User: What surface does this minibinder cover on its target, an EthD domain-containing protein from Leotiomycetes?

Target: MASAAPKTERLLKICVNHYKAHTCSDADFEKFMTTSHIQAAAGIIARHGIVKYAQYLTPLEARNIFAPDITAMPPGWTLSPYDAQTQYYVRSADDLRGLLMDPEWHEKVGKVETEYTDVGDVMIMVGWETVYIEEGEVVNVP

Starting binder: MTIEEKREMLKELIKLLKKLRKEYKKHPKVSKQLDYVFSIFEDIAGEDIDVDGLSEEEIEKLLAVGFTFLLATFS

Here is the predicted structure of the unmutated complex.
């Protein structure tokens, strides 16, 4: 819904790019991420004060939509090779640290996740995000 | 956070990492990363990883190493 009181809230966003495990098909990986993984994870994430969590799935089929165009471009243009990006939005990095310290996260989420992802090769982005269009409405514009 | 609050967080982090190291002993990649993390902890805090004598800078470095590992591996 449109906000009647535009917010200036800027959130810290932590993104982690993952490769799926070599033994995992794109279809099995997507099913894992969007069913059993999130079923185990969502309640734990929510109780740590994480403002938003999202999954950005980037399987080969999606990457292939633009791969021919990108390879025709000059050097320096690259298409990310990762299979997924998990996205955490927090008011403080301590909320994410709290999640990562939670024994239940490791017992119910982390163990299975290490079987579906290549834990040895990740890329992490950290930055601040301000939203300016939310559900079709202008927000946070001064 | 005070230095003492950071030290207590580091103690809890080390406890968690020791548990994970045992759990993932046979995982070829996770075990290697944890061995590396603990080699850094031992280099700074000694073989018994005694954090009570660490400076704030040393505590912050160990926290950063441990949380970076957790973020990279379990997120």
């Amino acid at each position: 819904m449109a906000s009647a009181a535009p917010k200036t809230e800027r959130l810290l966003k932590i993104c982690v790019n993952h490769y799926k495990a070599h033994t995992c098909s794109d279809a099995d990986f997507e099913k894992f991420m969007t069913t059993s993984h999130i079923q185990a994870a969502a309640g734990i994430i929510a109780r740590h004060g994480i403002v938003k969590y999202a999954q950005y799935l980037t399987p080969l089929e999606a990457r292939n939509i633009f791969a021919p165009d990108i390879t025709a471009m000059p050097p320096g243009w690259t298409l990310s090779p990762y299979d997924a990006q998990t996205q955490y939005y927090v008011r403080s990095a301590d909320d994410l640290r709290g999640l990562l310290m939670d024994p239940e996260w490791h017992e119910k989420v982390g163990k299975v996740e290490t079987e579906y992802t290549d834990v040895g090769d990740v890329m992490i982005m950290v930055g601040w995000e301000t939203v300016y269009i939310e559900e079709g409405e202008v927000v946070n514009v001064p | 956070m005070t230095i003492e609050e950071k030290r207590e967080m580091l103690k809890e982090l080390i406890k968690l990492l020791k548990k994970l190291r045992k759990e993932y002993k046979k995982h070829p990649k996770v075990s290697k990363q944890l061995d590396y993390v603990f080699s850094i902890f031992e280099d700074i805090a000694g073989e018994d990883i005694d954090v009570d004598g660490l400076s704030e800078e040393e505590i912050e470095k160990l926290l950063a190493v441990g949380f970076t590992f957790l973020l990279a591996t379990f997120s």

Advisor: It covers a pocket with a floor of strands, bearing target I14, V16, T86, Y88 and I124, and a rim of helices and a loop running from R97 to V119. Binder helices 1 and 2 lie along the rim, while helix 3 and the short tail after it reach inward. All structures and outcomes here are computed, and none has been tested by experiment. Each design is compared with the template, the best design so far.

User: What do the binder replacements L71F and S75N do?

Advisor: Together they are predicted to be neutral, so the template stays. On helix 3, F71 keeps the leucine's partners and adds target C15, Y88 and L96. The terminal serine hydrogen-bonds only through backbone, whereas N75 bonds to target H18 and T86 with its side chain. The added contacts bring no net gain.

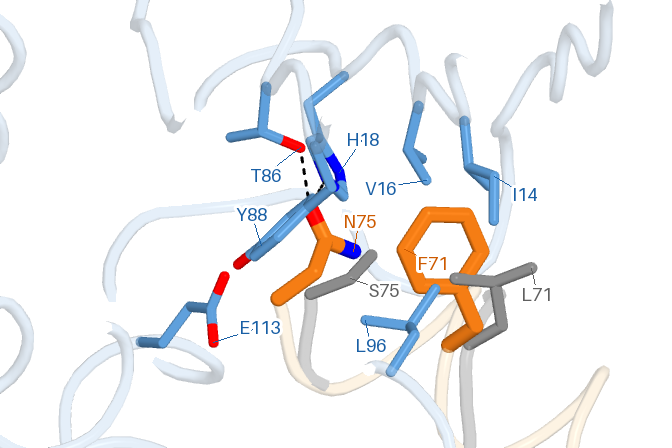
Binder S75N and L71F are shown with old side chains gray, new ones orange and target residues, including H18, T86 and Y88, blue. The close-ups each come from a single predicted structure, whose polar contacts are dashed; the discussion ignores those that don't recur across predictions.

User: And S75H alone?

Advisor: This is expected to help, and it becomes the template. H75 rests against target V16, H18, T86 and Y88 and hydrogen-bonds to H18 and E113, while its backbone bonds shift to Y53, Q55 and E113. A ring with polar nitrogens probably suits this partly polar pocket, outweighing the backbone bond lost between binder F74 and target W105.

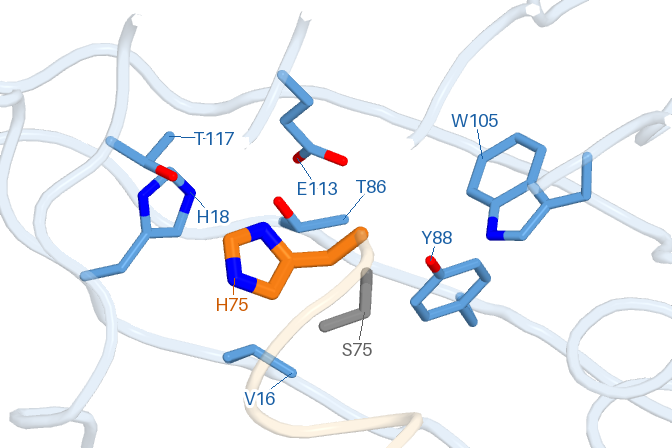
Binder S75H is shown among target V16, H18, T86, Y88 and E113.

User: What about V30S with F67Y?

Advisor: The design is predicted to bind much more weakly. On helix 2, S30 trades nonpolar contact with target V119 for a hydrogen bond to its backbone, and binder F74 loses target G110 and T114. Y67 retains target R97, L100 and M101. Lost packing may be responsible, though neither replacement is isolated.

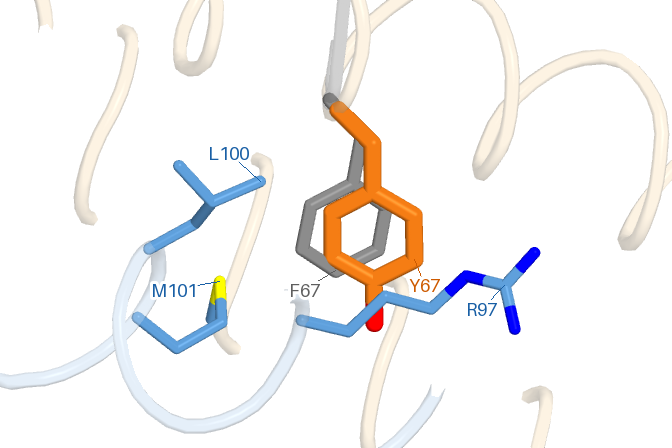
Binder F67Y appears beside target R97, L100 and M101.

User: How does A72I fare?

Advisor: It is expected to hurt badly. The helix 3 alanine only grazes target V122 and I124, while isoleucine presses against them. Binder H75 loses its backbone bonds to target Y53 and Q55, suggesting that the extra bulk displaces the tail.

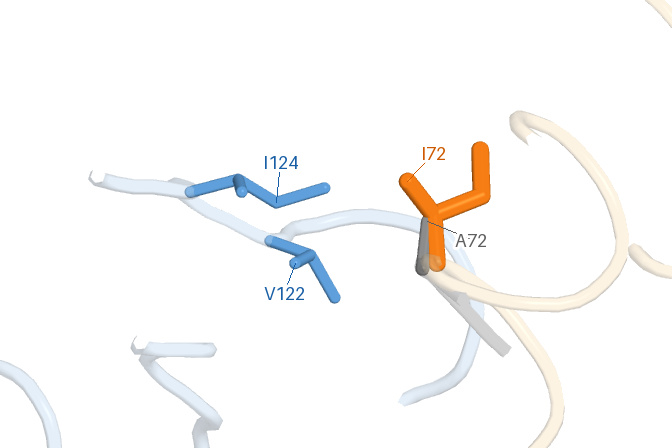
Binder A72I is drawn with target V122 and I124.

User: What happens with L70Y?

Advisor: It is predicted to be strongly deleterious. This helix 3 position keeps target L100 and adds W105, but binder L16 loses target H106 and binder Y24 loses target T114. The larger ring seems to move helix 1 along the rim.

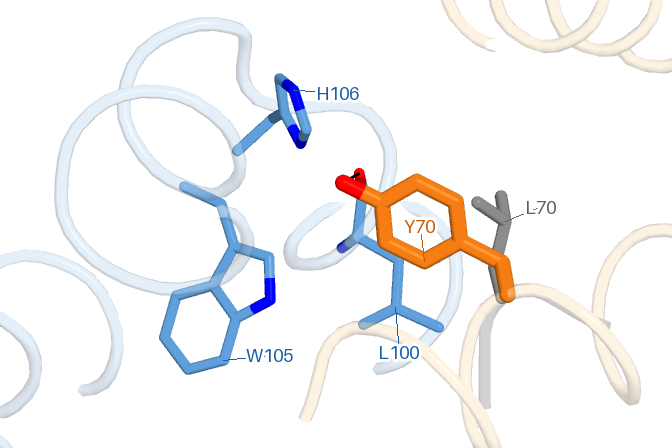
Binder L70Y is shown near target L100, W105 and H106.

User: And L16F with V30P?

Advisor: Much weaker binding is predicted. In the template, binder L16 touches target M101 and H106, and binder V30 touches target V119. The new design cannot be placed reliably, so contacts offer no explanation, although proline generally disrupts helices.

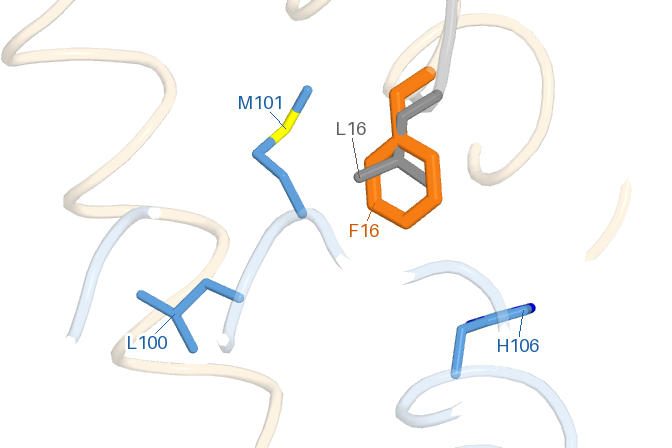
Binder L16F appears with target L100, M101 and H106.

User: What about L70E and A72S?

Advisor: The pair is expected to hurt considerably. E70 still meets target L100 and adds a hydrogen bond to H106, while S72 settles against target V122. Binder H75 loses its backbone bond to target Q55. Placing a charge beside nonpolar L100 may be costly, but the serine could contribute too.

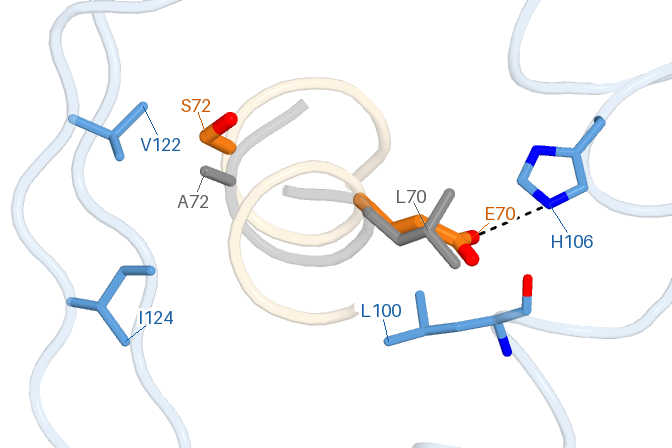
Binder L70E and A72S are shown with target L100, H106, V122 and I124.

User: What do K29R and Q33N do?

Advisor: They are predicted to be neutral and are not kept. R29 preserves the salt bridge to target D118 and touches V119 and G120. N33 bonds to the backbone of target V119, which the glutamine only brushes. These conservative helix 2 replacements probably do much the same job as the originals.

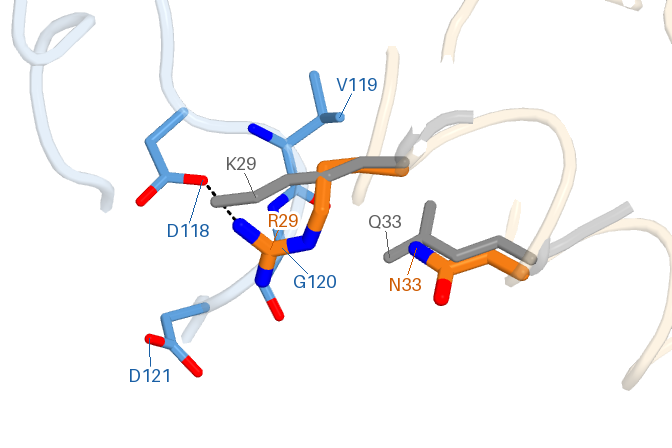
Binder K29R and Q33N appear beside target D118, V119, G120 and D121.

User: How about E12R with V30I?

Advisor: This design is predicted to bind more tightly, and both replacements join H75 in the template. On helix 1, R12 lies against target M101, which the glutamate hardly reaches. I30 keeps target V119 and extends to T114. Fuller packing along the rim is a plausible cause, though the credit cannot be divided.

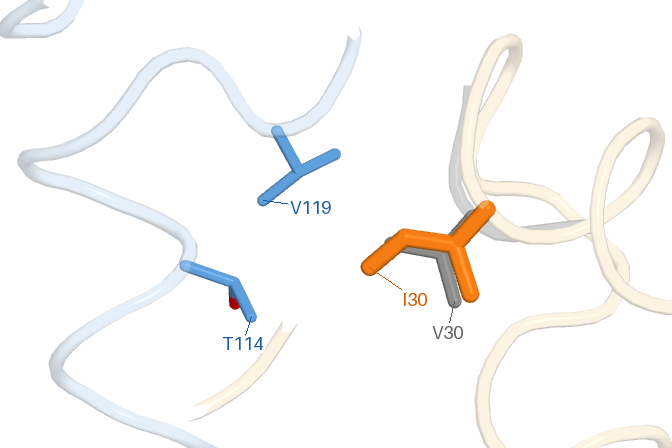
Binder V30I is drawn with target T114 and V119.

User: And E23W with A72L?

Advisor: They are predicted to be highly deleterious. W23 spreads over target H106, E107 and K111 but gives up the glutamate's salt bridge to K111. L72 presses on target V122 and I124, and binder H75 loses its backbone bond to target Y53. That echoes A72I, so crowding may compound the lost charge pair.

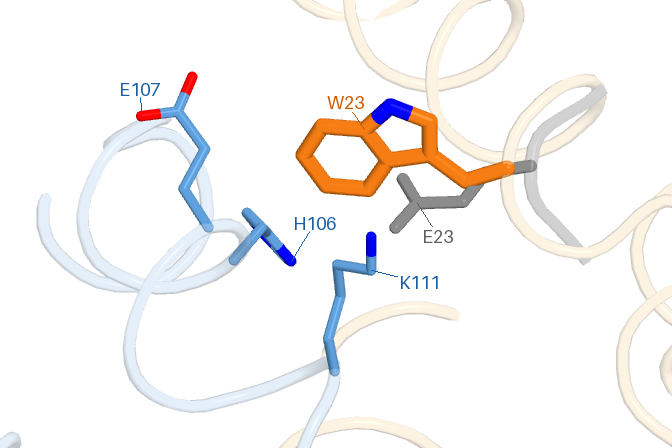
Binder E23W is shown beside target H106, E107 and K111.

User: What does L71F do alone?

Advisor: On this template it is expected to hurt greatly. The ring keeps target I14, V16 and I124 and adds Y88, L96 and L100, but binder L16, Y24 and H75 lose contacts. Since it is tolerated alongside N75 in the earlier design, its cost seems to depend on context, perhaps on sharing the pocket with H75.

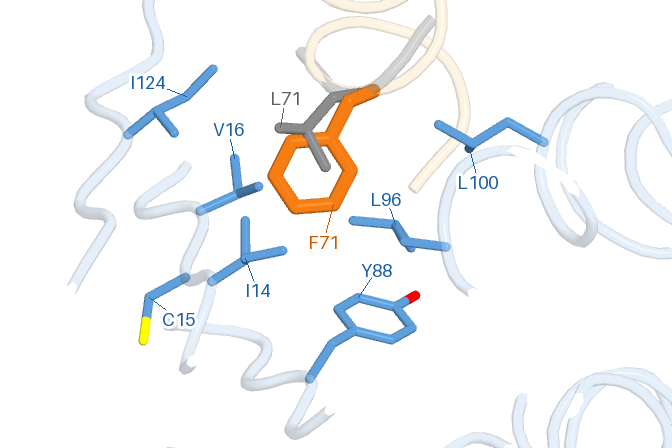
Binder L71F appears among target I14, V16, Y88, L96, L100 and I124.

User: And L71Y?

Advisor: It is predicted to bind far more weakly. Tyrosine leaves target I14, V16 and I124 for L96, R97 and L100, hydrogen-bonding to R97. Its hydroxyl probably fits poorly on the nonpolar floor that leucine covers.

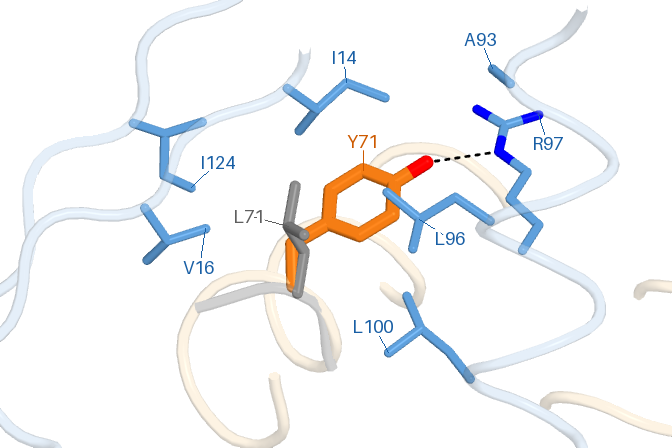
Binder L71Y is drawn with target I14, V16, L96, R97, L100 and I124.

User: What about F67M and T73I?

Advisor: These are expected to hurt, though less severely. Both helix 3 positions keep their target partners: R97, L100 and M101 for M67, and V119 for I73. Binder L16 loses target H106, and binder H75 its backbone bond to target Q55, but the contacts give no clear cause.

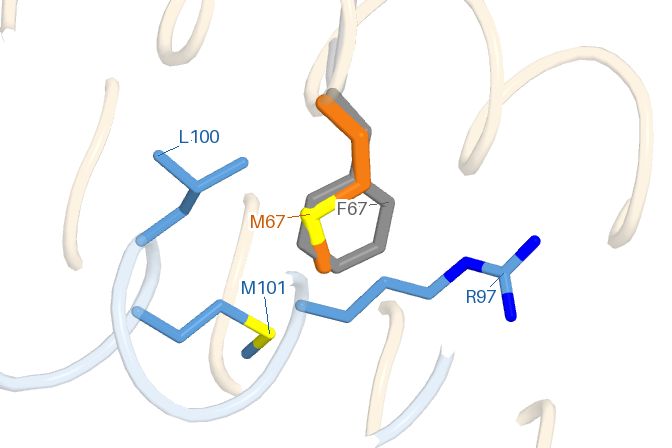
Binder F67M is shown near target R97, L100 and M101.

User: How do L20Y and L71Y fare together?

Advisor: The combination is predicted to be strongly deleterious. On helix 1, Y20 touches target H106 as the leucine does, while Y71 again abandons the strands for target L96, R97 and L100. L71Y is damaging alone, so this says little about L20Y.

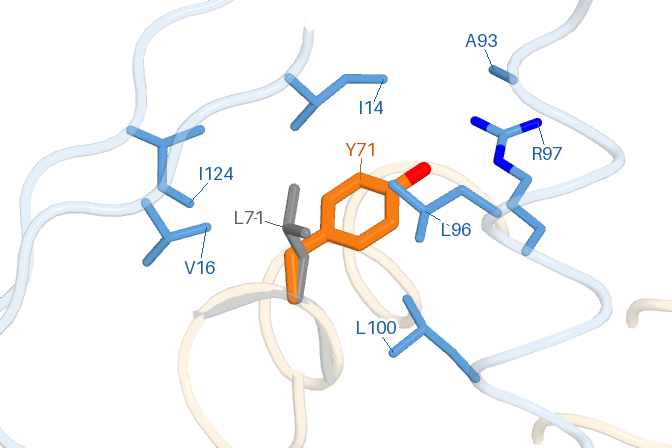
Binder L71Y appears among target I14, V16, L96, R97, L100 and I124.

User: What does T73Y do?

Advisor: It is expected to hurt substantially. Tyrosine keeps target V119 and adds G120, but binder I30 loses target T114, and binder Q33 its bond to the V119 backbone. The ring may crowd the loop where helix 2 also rests.

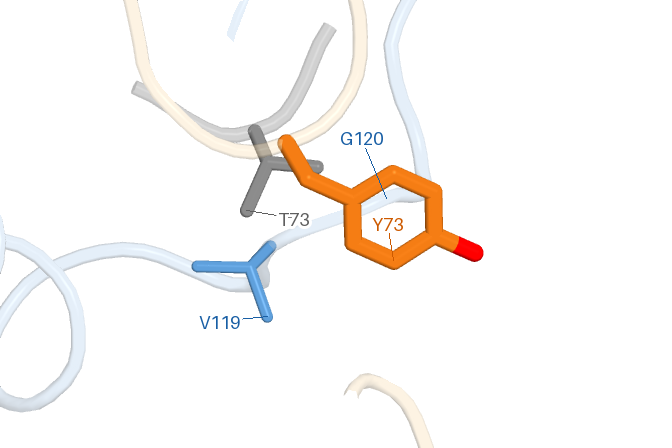
Binder T73Y is drawn beside target V119 and G120.

User: And I30K?

Advisor: Far weaker binding is predicted. Lysine retains target V119 but not T114, and binder Y24, T73 and F74 lose nearby rim contacts. A flexible, charged chain seems a poor substitute for a branched hydrophobic one in this cluster.

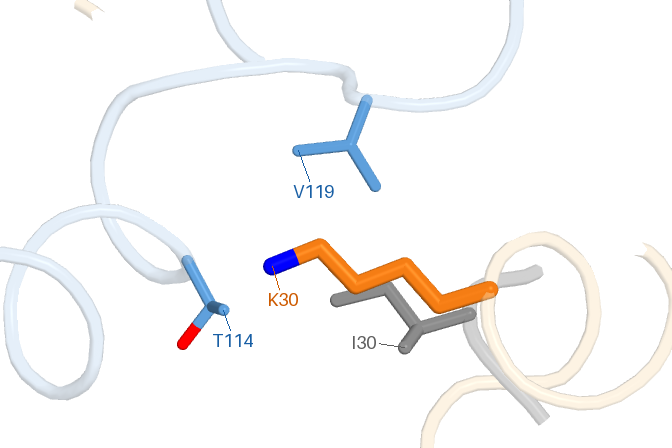
Binder I30K is shown with target T114 and V119.

User: What about L20E with I30A?

Advisor: This pair is predicted to be very deleterious. E20 stays against target H106 and adds a hydrogen bond, while A30 keeps target V119 but loses T114. The salt bridges to target K111 and D118 give way to others, at E107 and D121. Either loss of hydrophobic bulk could be shifting the helices.

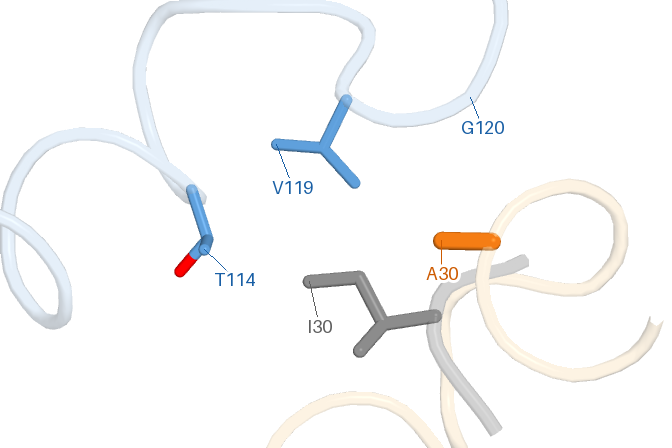
Binder I30A appears near target T114, V119 and G120.

User: How do K29P and H75F fare?

Advisor: The design is predicted to bind much more weakly. P29 forfeits the salt bridge to target D118 and may distort helix 2. F75 loses the histidine's packing and its bonds to target H18 and E113, making only a backbone bond to T86. Both losses plausibly matter.

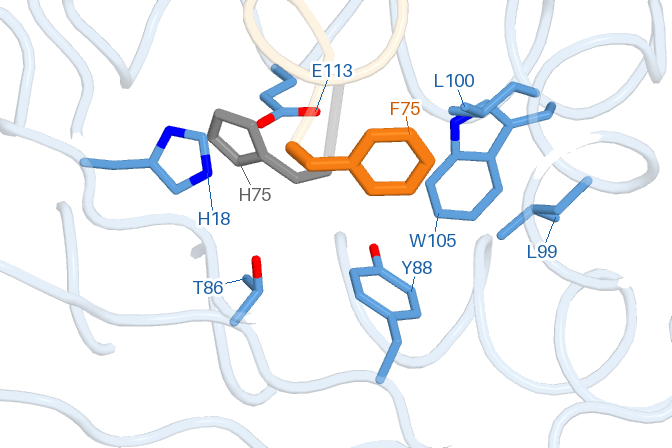
Binder H75F is drawn with target H18, T86, Y88 and E113.

User: What does L70Y do on the current template?

Advisor: Again it is expected to hurt badly. Tyrosine adds target W105 to L100, while binder L16 loses target H106, and binder Y24 and I30 lose target T114. The recurrence supports the idea that a large ring here unseats neighboring helices.

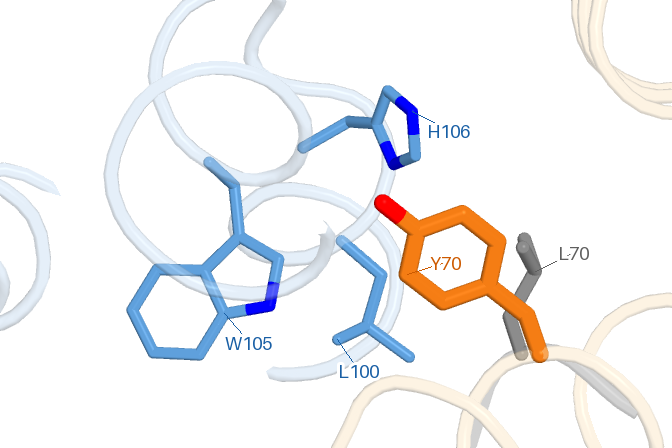
Binder L70Y appears beside target L100, W105 and H106.

User: Which design is best overall?

Advisor: The one carrying E12R, V30I and S75H. It is predicted to bind far more tightly than the start, and its interface is modelled with confidence.

Final binder: MTIEEKREMLKRLIKLLKKLRKEYKKHPKISKQLDYVFSIFEDIAGEDIDVDGLSEEEIEKLLAVGFTFLLATFH

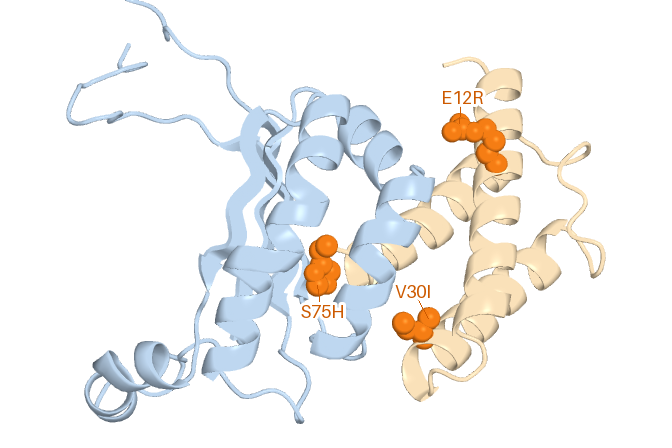
The whole final complex shows the target in pale blue and the binder in pale orange, with the E12R, V30I and S75H side chains as orange spheres.

User: What does this target want from a binder?

Advisor: The predictions favor histidine at binder position 75, filling the pocket while bonding to target H18 and E113. Around it they favor moderately sized hydrophobic side chains: binder L71 on target I14, V16 and I124, binder L70 on target L100, and binder I30 on target T114 and V119. The gain with I30 is seen only alongside binder R12, which lies on target M101.

The favored design also keeps binder L13, L16, L20, Y24, F67 and F74 against the rim, with salt bridges from binder E23 to target K111 and from binder K29 to target D118, where arginine appears tolerated.

The predictions argue against enlarging binder A72, placing tyrosine at 70, 71 or 73, combining F71 with H75, or putting lysine at 30. Designs with small residues at 30 or prolines in helix 2 also fare poorly, though always with another replacement present. Added local contact tends not to pay when the tail or rim loses its own.